Mutating a nanobody against a bacterial plasmid stabilization protein

A phenylalanine on a strand near the N-terminus marks the binding site on this target, a bacterial plasmid stabilization protein. Around it, helices supply a mixture of hydrophobic and acidic side chains. The binder is a nanobody (VHH). Every structure and every effect on binding described here is computed rather than measured.

Target sequence: MNNVRFLRPAELEMLDAVRYYEIQAPGLGVKFLDKIDSAVQGIANYPEACPVLRGNIRRRLIYRFPYGLLYRIDPTEIIVLATMHLHRHPDYWLDRA

Starting nanobody: QVQLQQSGGGLVQAGGSLRLSCAASGRTSFGLIVGWFRQAPGKEREFVGGINWIRGTTTYADSVRGRFTISRDDAKATVYLQMNSLKPEDTAVYYCATGNGWINGRNPSVYDIWGQGTQVTVSS

Predicted starting complex, target first:
Amino acid sequence: MNNVRFLRPAELEMLDAVRYYEIQAPGLGVKFLDKIDSAVQGIANYPEACPVLRGNIRRRLIYRFPYGLLYRIDPTEIIVLATMHLHRHPDYWLDRA
Amino acid sequence: QVQLQQSGGGLVQAGGSLRLSCAASGRTSFGLIVGWFRQAPGKEREFVGGINWIRGTTTYADSVRGRFTISRDDAKATVYLQMNSLKPEDTAVYYCATGNGWINGRNPSVYDIWGQGTQVTVSS
């Protein structure tokens, strides 16, 4: 099982989403985090199962939320470059790769 | 500047207890994980336990499970390591660290910021 790390921008995007959902309803931010945790476990267990989006960057969709984790497989770890809201410009993250 | 300020070490007899503190200060809070590591002379740094700062979930090395407890105080931006039933083999320099790993906090390479270390000595 590979280590999974978040780049700082990806971490901040995730935390912003958690805060947003918790404001919408108590506990909704926790539910979002549960789905993030499931997605990260899926990436760690099956890193090549998700389709390549561009170059060596793959995307894992977050179940029931309009978000995806964009990630790269490095030799000793997996790097999450973005916790992307799916309605954002599809290329906004390219300077992180 | 990010700093982790450690305190609480010292000399204690076997069977005793100590509580280590790790406080984030400056403009920075903890990252996604906070881990405790230790290093005895002539040995490699080893994982003791960790906490996912966001979820509050903890993990421990088998050698300390049941004896050590990690807790946090969000208001003080501080993580504690409560060490009970101490043994001479727990003697080491203890380090706290924080980073952006998610699943495998046992690997020191996922930690970016390290505390200065504190000596814990357990006499027999």

Residues are numbered sequentially along each chain, not by an antibody scheme. In the starting model, the nanobody's CDR3 pairs with the target strand at V4 and F6 and reaches across to the helical residues M14, I36, D37 and V40. CDR1 meets target F6 and E11, while CDR2 lies against L15, L33, D34 and D37. Each variant carries a mutation in the nanobody and is compared with the current lead, the best design up to that point.

Variant 1. Y111R, in CDR3, is predicted to bind far worse than the starting design. The tyrosine has no consistent contact with the target, yet with arginine in its place the nanobody cannot be positioned reliably. No lost contact explains this. The positive charge may disturb the loop's shape or sit poorly near target R5.

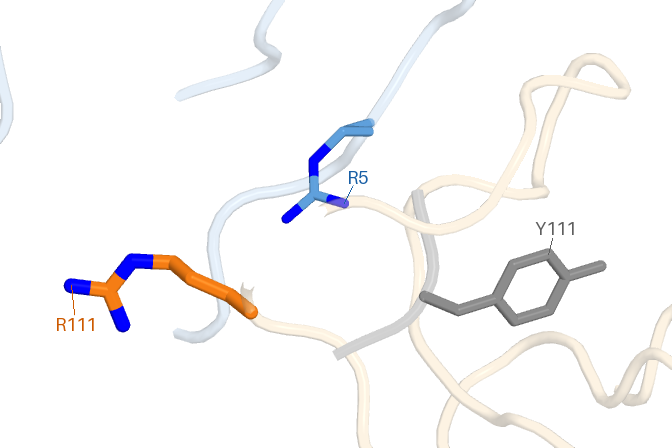
Y111R is superimposed on the earlier design's pose near target R5, with the old side chain in gray, the new one in orange and the target in blue. In every panel, a dashed line is a polar contact in that particular model; some don't hold up in repeat predictions, and the text doesn't count them.

Variant 2. Y111W is disfavored by the calculation, and the binding geometry is again uncertain. Tryptophan keeps the position aromatic and uncharged, so charge cannot be the only concern here. Its larger ring system may fit poorly within the nanobody itself.

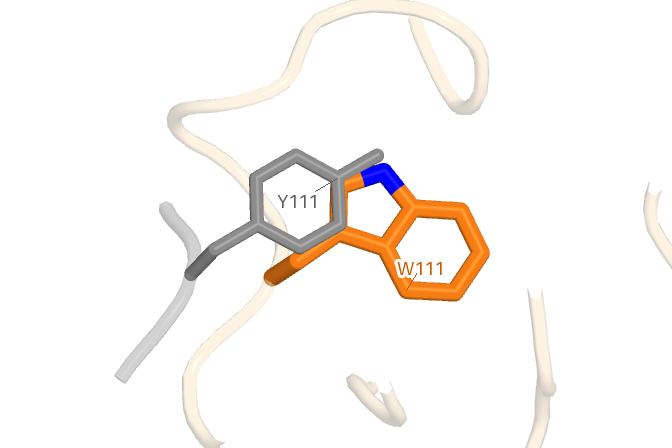
Y111W is shown with no target residue near enough to draw.

Variant 3. I103S, in CDR3, leaves predicted binding about where it was. Isoleucine rests against target M1, V40 and Q41, whereas the small, polar serine only grazes M1. Elsewhere, nanobody N100 gains a hydrogen bond to the backbone of target F6, and nanobody R55 loses its salt bridge to target D37. Either these shifts offset each other or the isoleucine's packing contributes little. The mutation is not kept.

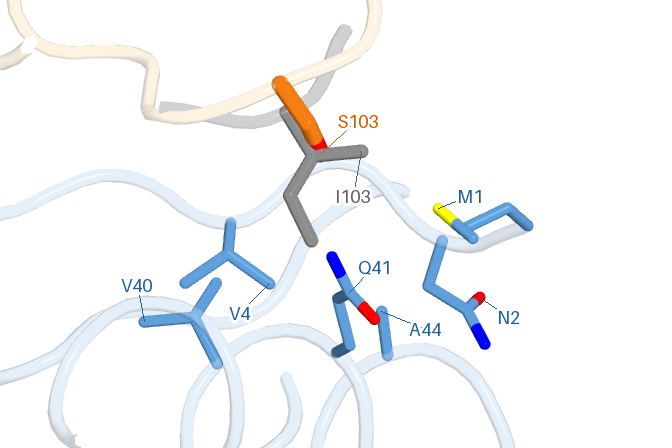
I103S is shown among target M1, N2, V4, V40, Q41 and A44.

Variant 4. S109Y, also in CDR3, is predicted to diminish binding. Serine makes only glancing contact with target R5, and the tyrosine variant has no dependable placement on the target. A lightly engaged position does not necessarily have spare room, and this one may suit a small side chain better than a bulky ring.

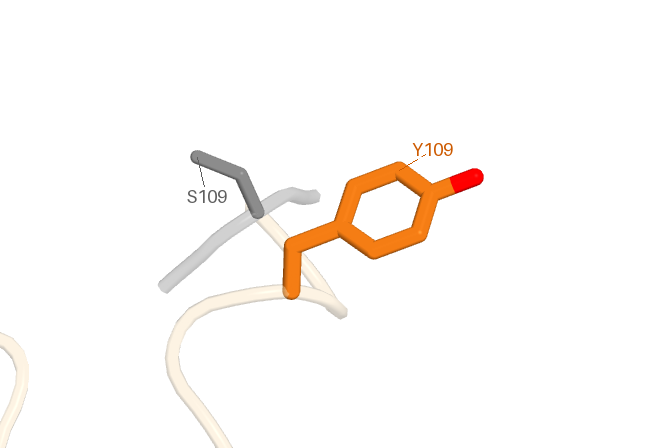
S109Y appears without any target residue in drawing range.

Variant 5. With Y111M, the calculation finds no clear difference. Methionine, like tyrosine, forms no lasting target contact, although nanobody R55 now leans on target D34 and nanobody N100 adds a hydrogen bond to the target F6 backbone. Taken with the arginine and tryptophan results, this suggests that position 111 accepts an uncharged side chain of moderate size, aromatic or not. Tyrosine stays.

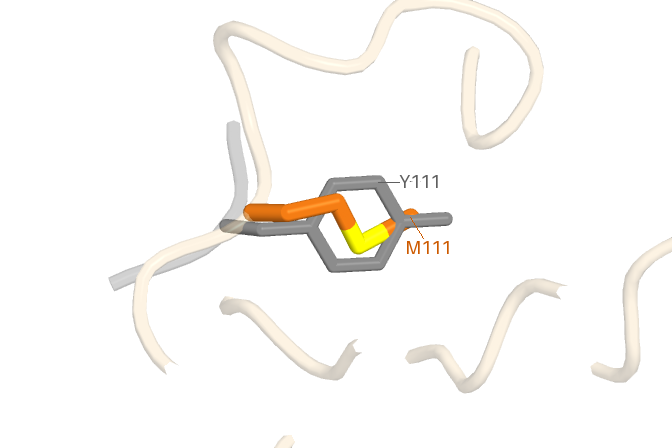
Y111M is pictured with no target residue close by.

Variant 6. W102T, in CDR3, is strongly disfavored by the calculation. Tryptophan nestles among target F6, M14, I36, D37 and V40, hydrogen bonds to D37, and pairs its backbone with that of V4. With threonine, no trustworthy complex emerges. The short side chain probably leaves empty the hydrophobic space between the target's strand and helices.

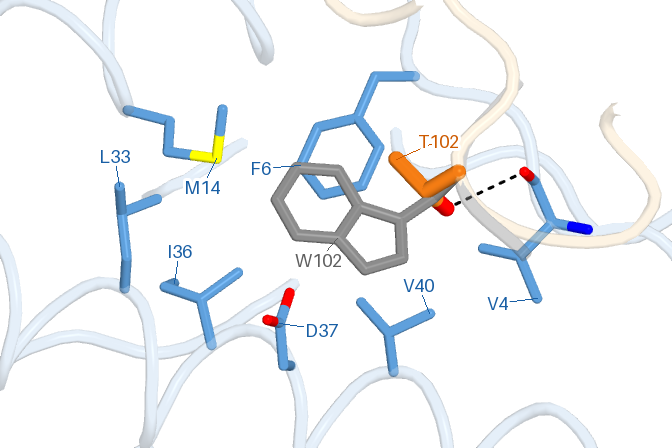
W102T is shown with target V4, F6, M14, L33, I36, D37 and V40.

Variant 7. W102F is predicted to bind much worse, and its position on the target is unresolved. Phenylalanine is aromatic and hydrophobic, but it is smaller than tryptophan and has no ring NH to donate to target D37. The pocket seems to call for the full indole, though these variants cannot separate the value of its size from that of its hydrogen bond.

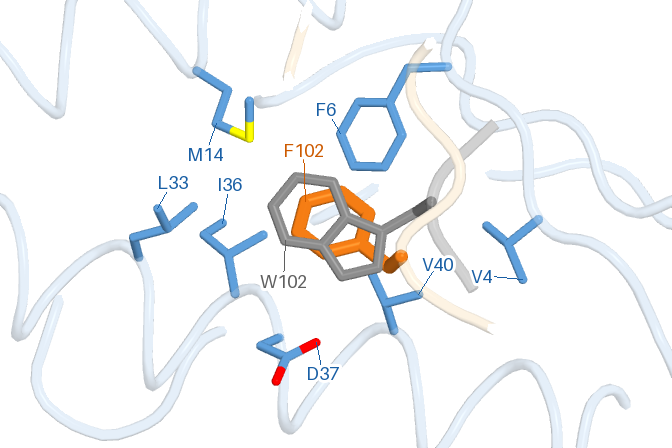
W102F is shown amid target residues including F6, M14, I36, D37 and V40.

Variant 8. L32N, in CDR1, is predicted to diminish binding sharply. Leucine lies against target F6 and E11, while the asparagine variant finds no well-defined binding mode. The side chains are similar in size, which points to polarity as the likely cause. An amide is harder to strip of water and makes a poorer partner for a phenyl ring.

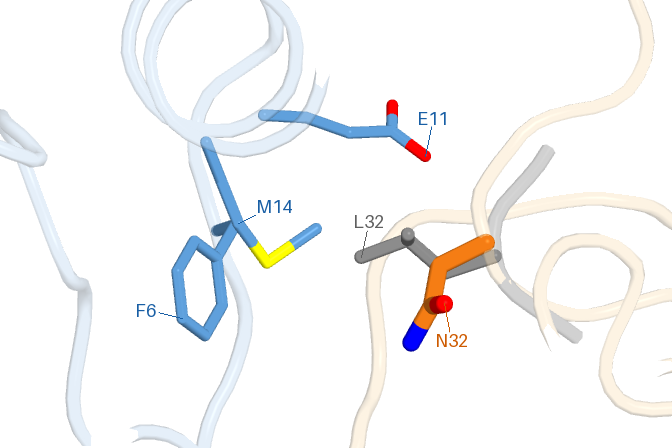
L32N is shown beside target F6, E11 and M14.

Variant 9. L32V is predicted to bind about as well as the current lead. The shorter valine still meets target E11 but no longer packs against F6. Nanobody N100 exchanges its hydrogen bond to E11 for one to the F6 backbone, and nanobody R55 shifts its packing from target L33 to D37. A smaller side chain appears tolerable here if it remains aliphatic, but the mutation is not carried forward.

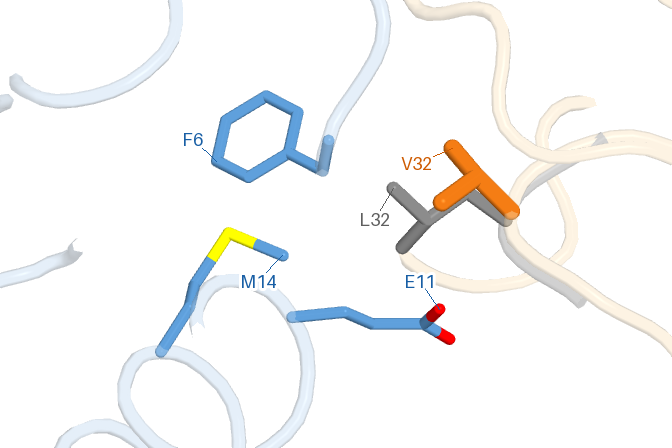
L32V is drawn with target F6, E11 and M14.

Variant 10. R55I, in CDR2, is heavily disfavored by the calculation. Arginine lies along target L33 and forms salt bridges with D34 and D37, and the isoleucine variant cannot be placed with confidence. Isoleucine could in principle supply hydrophobic contact, but it offers the aspartates nothing, so the lost charge pairing is a plausible cause.

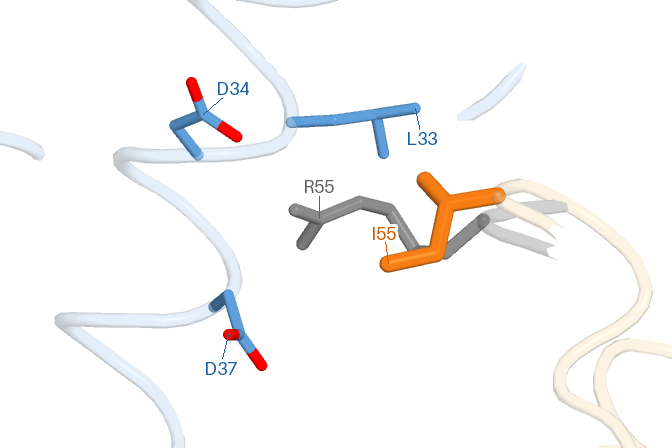
R55I is overlaid on the earlier design's pose beside target L33, D34 and D37.

Variant 11. For N100E, in CDR3, the prediction is far worse binding. Asparagine pairs backbone to backbone with target F6 and also hydrogen bonds to E11. The glutamate variant yields no reliable arrangement. It replaces a hydrogen bond donor with a negative charge, which would be expected to repel E11.

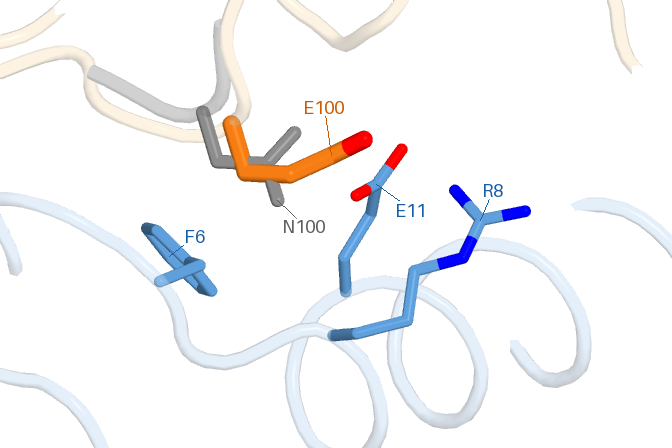
N100E is overlaid on the earlier design's pose with target F6, R8 and E11.

Variant 12. R55N is predicted to bind worse, with the complex left poorly defined. Asparagine can donate hydrogen bonds, but it lacks the charge and reach that let arginine engage target D34 and D37. Since both a hydrophobic and a neutral polar replacement lose ground, the acidic patch appears to favor a long, positively charged partner.

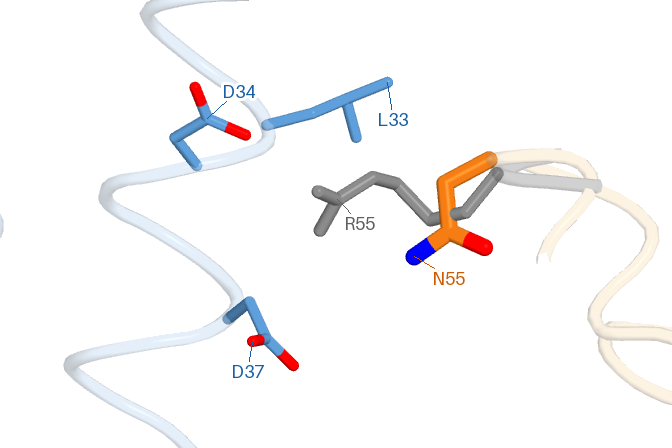
R55N is shown with target L33, D34 and D37.

Variant 13. N100Y is disfavored by the calculation. The model gives no firm placement, so the tyrosine's own contacts are unknown. Its ring may be too large to preserve both the backbone pairing with target F6 and the hydrogen bond to E11. Glutamate and tyrosine are both longer than asparagine, which hints at a preference for a compact residue.

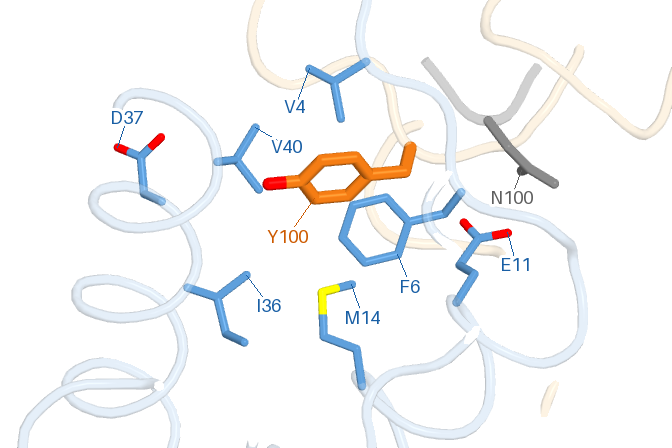
N100Y is shown with target V4, F6, E11, M14, I36, D37 and V40.

Variant 14. L32Y is predicted to diminish binding greatly. Leucine's fit against target F6 and E11 gives way to an uncertain complex, perhaps because the long, rigid ring and its hydroxyl cannot be accommodated. Alongside the asparagine and valine results, this suggests a nonpolar space of limited size. The starting design is still the current lead.

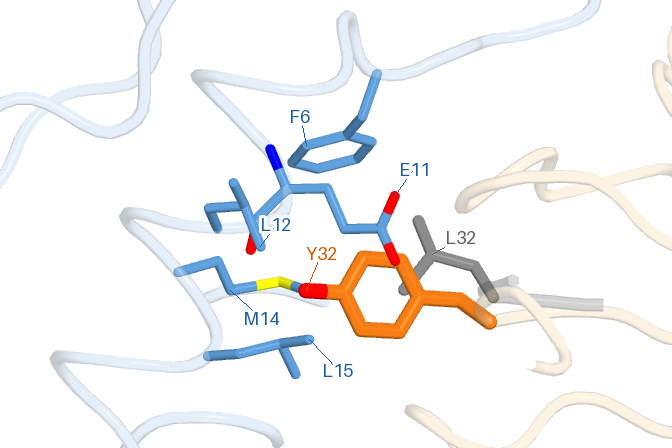
L32Y is superimposed on the earlier design's pose among target F6, E11, L12, M14 and L15.

Variant 15. G31A, in CDR1, comes out essentially neutral in the calculation. Glycine has no regular target contact, and alanine just brushes E11, while nanobody N100 loses its hydrogen bond to that same target residue. There seems to be room for a methyl group but no net benefit from it, and glycine is retained.

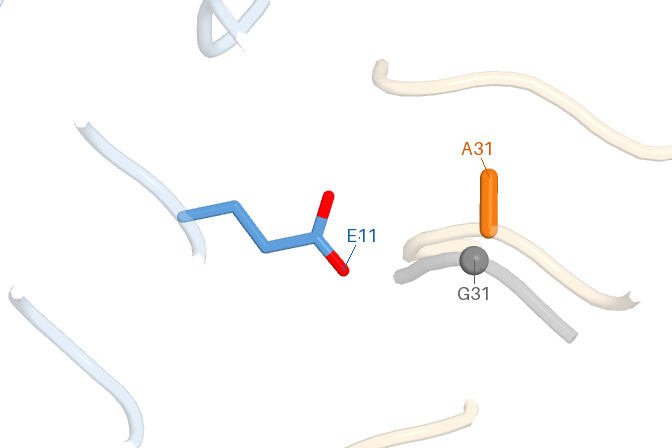
G31A is shown next to target E11.

Variant 16. I103V makes no appreciable difference to predicted binding. Valine sits against target V4 in place of isoleucine's M1, V40 and Q41, and nanobody R55 loses its packing against target L33. With serine also tolerated, position 103 looks permissive, a reminder that a side chain can touch the target without being essential. The current lead is unchanged.

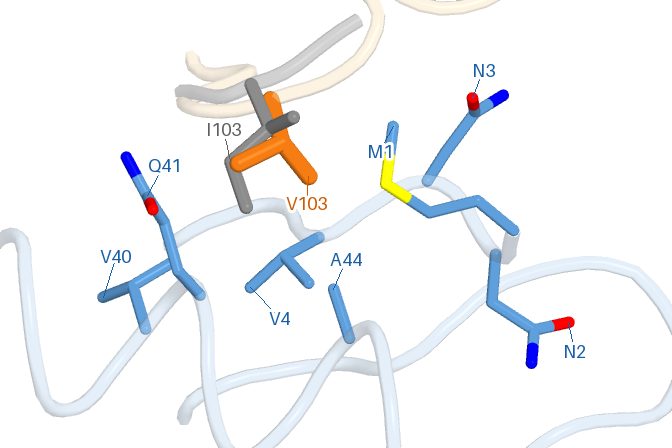
I103V is shown with target M1, N2, N3, V4, V40, Q41 and A44.

Variant 17. R106D, in CDR3, is predicted to bind better and becomes the current lead. Neither arginine nor aspartate holds a contact with the target. The changes elsewhere are losses, namely the hydrogen bond from nanobody N100 to target E11 and the packing of nanobody I103 against target Q41. The contacts therefore do not explain the gain. Reversing the charge might alter the loop's conformation or its longer-range electrostatics.

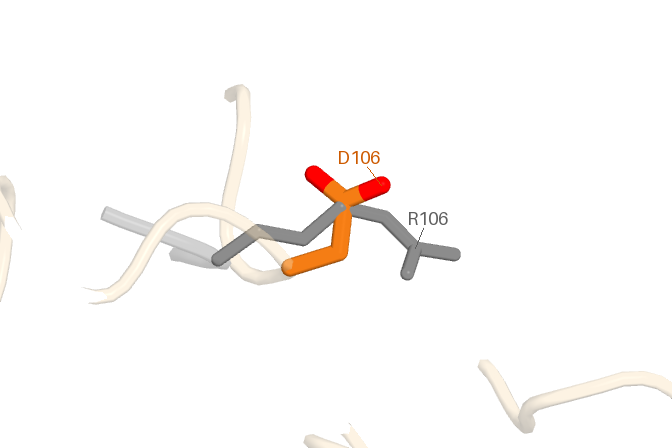
R106D is shown with no target residue within drawing distance.

Variant 18. L32I, added to the R106D lead, is predicted to boost binding greatly, and the double mutant becomes the current lead. Isoleucine meets target F6 and E11 just as leucine does, and nanobody N100 regains its hydrogen bond to E11. Isoleucine has leucine's volume but branches closer to the backbone, which may give a snugger fit. Valine branches the same way and is neutral in the starting design, so length probably matters too. L32I is tested only with R106D present, and its effect alone is unknown.

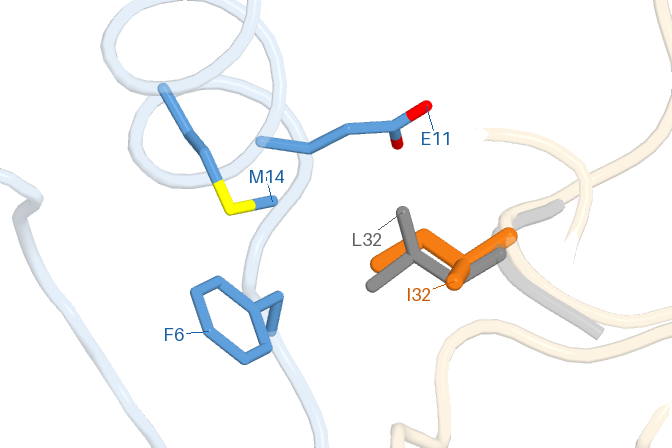
L32I is shown against target F6, E11 and M14.

Variant 19. G101P, in CDR3 of the double mutant, is disfavored by the calculation and is not kept. Proline, like glycine, only skims target V4 and R5. Nanobody N100 and W102 gain packing against target F6 and D37, respectively, while nanobody I103 loses it against V40. These mixed changes offer no clear explanation. Proline may strain the backbone between N100 and W102, both of which pair with the target strand.

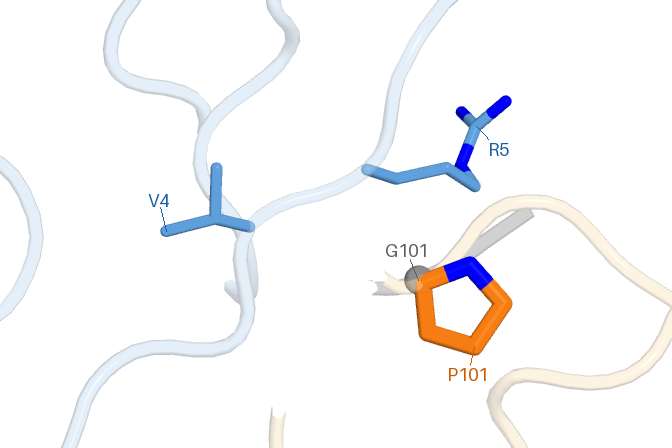
G101P is shown alongside target V4 and R5.

The best design overall carries L32I and R106D. It is predicted to bind far better than the starting nanobody, and its interface is modelled with confidence.

Final nanobody: QVQLQQSGGGLVQAGGSLRLSCAASGRTSFGIIVGWFRQAPGKEREFVGGINWIRGTTTYADSVRGRFTISRDDAKATVYLQMNSLKPEDTAVYYCATGNGWINGDNPSVYDIWGQGTQVTVSS

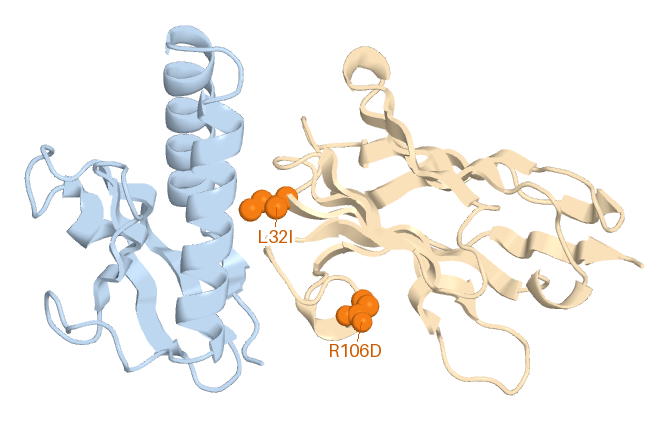
The whole final complex is shown with the target in pale blue, the nanobody in pale orange, and the L32I and R106D side chains as orange spheres.

Against this target, the predictions favor a binder that pairs with the N-terminal strand and fills the hydrophobic pocket beside it. Nanobody N100 and W102 provide the backbone pairing, with target F6 and V4 respectively. The tryptophan also lodges among target F6, M14, I36 and V40 and hydrogen bonds to D37, and neither threonine nor phenylalanine can stand in for it. At position 100, a compact amide facing target E11 is preferred to an acid or a large ring. Between them, glycine is preferred to proline.

Around this core, the calculation favors a medium-sized aliphatic side chain at nanobody position 32, against target F6 and E11. Isoleucine fares best of those tried, while asparagine and tyrosine are strongly disfavored. At position 55 it favors arginine, which reaches target D34 and D37, over either neutral replacement. Nanobody I54 against target L15 and L33, and nanobody N104 and V110 at target N3, also belong to the final interface, though no variant tests them.

Toward the edges, the predictions allow some freedom at nanobody position 103 and accept alanine at 31. They prefer serine to tyrosine at 109, where it hydrogen bonds to target N3 in the final model. They also respond to CDR3 residues with no consistent target contact, favoring aspartate over arginine at 106, and tyrosine or methionine over arginine or tryptophan at 111.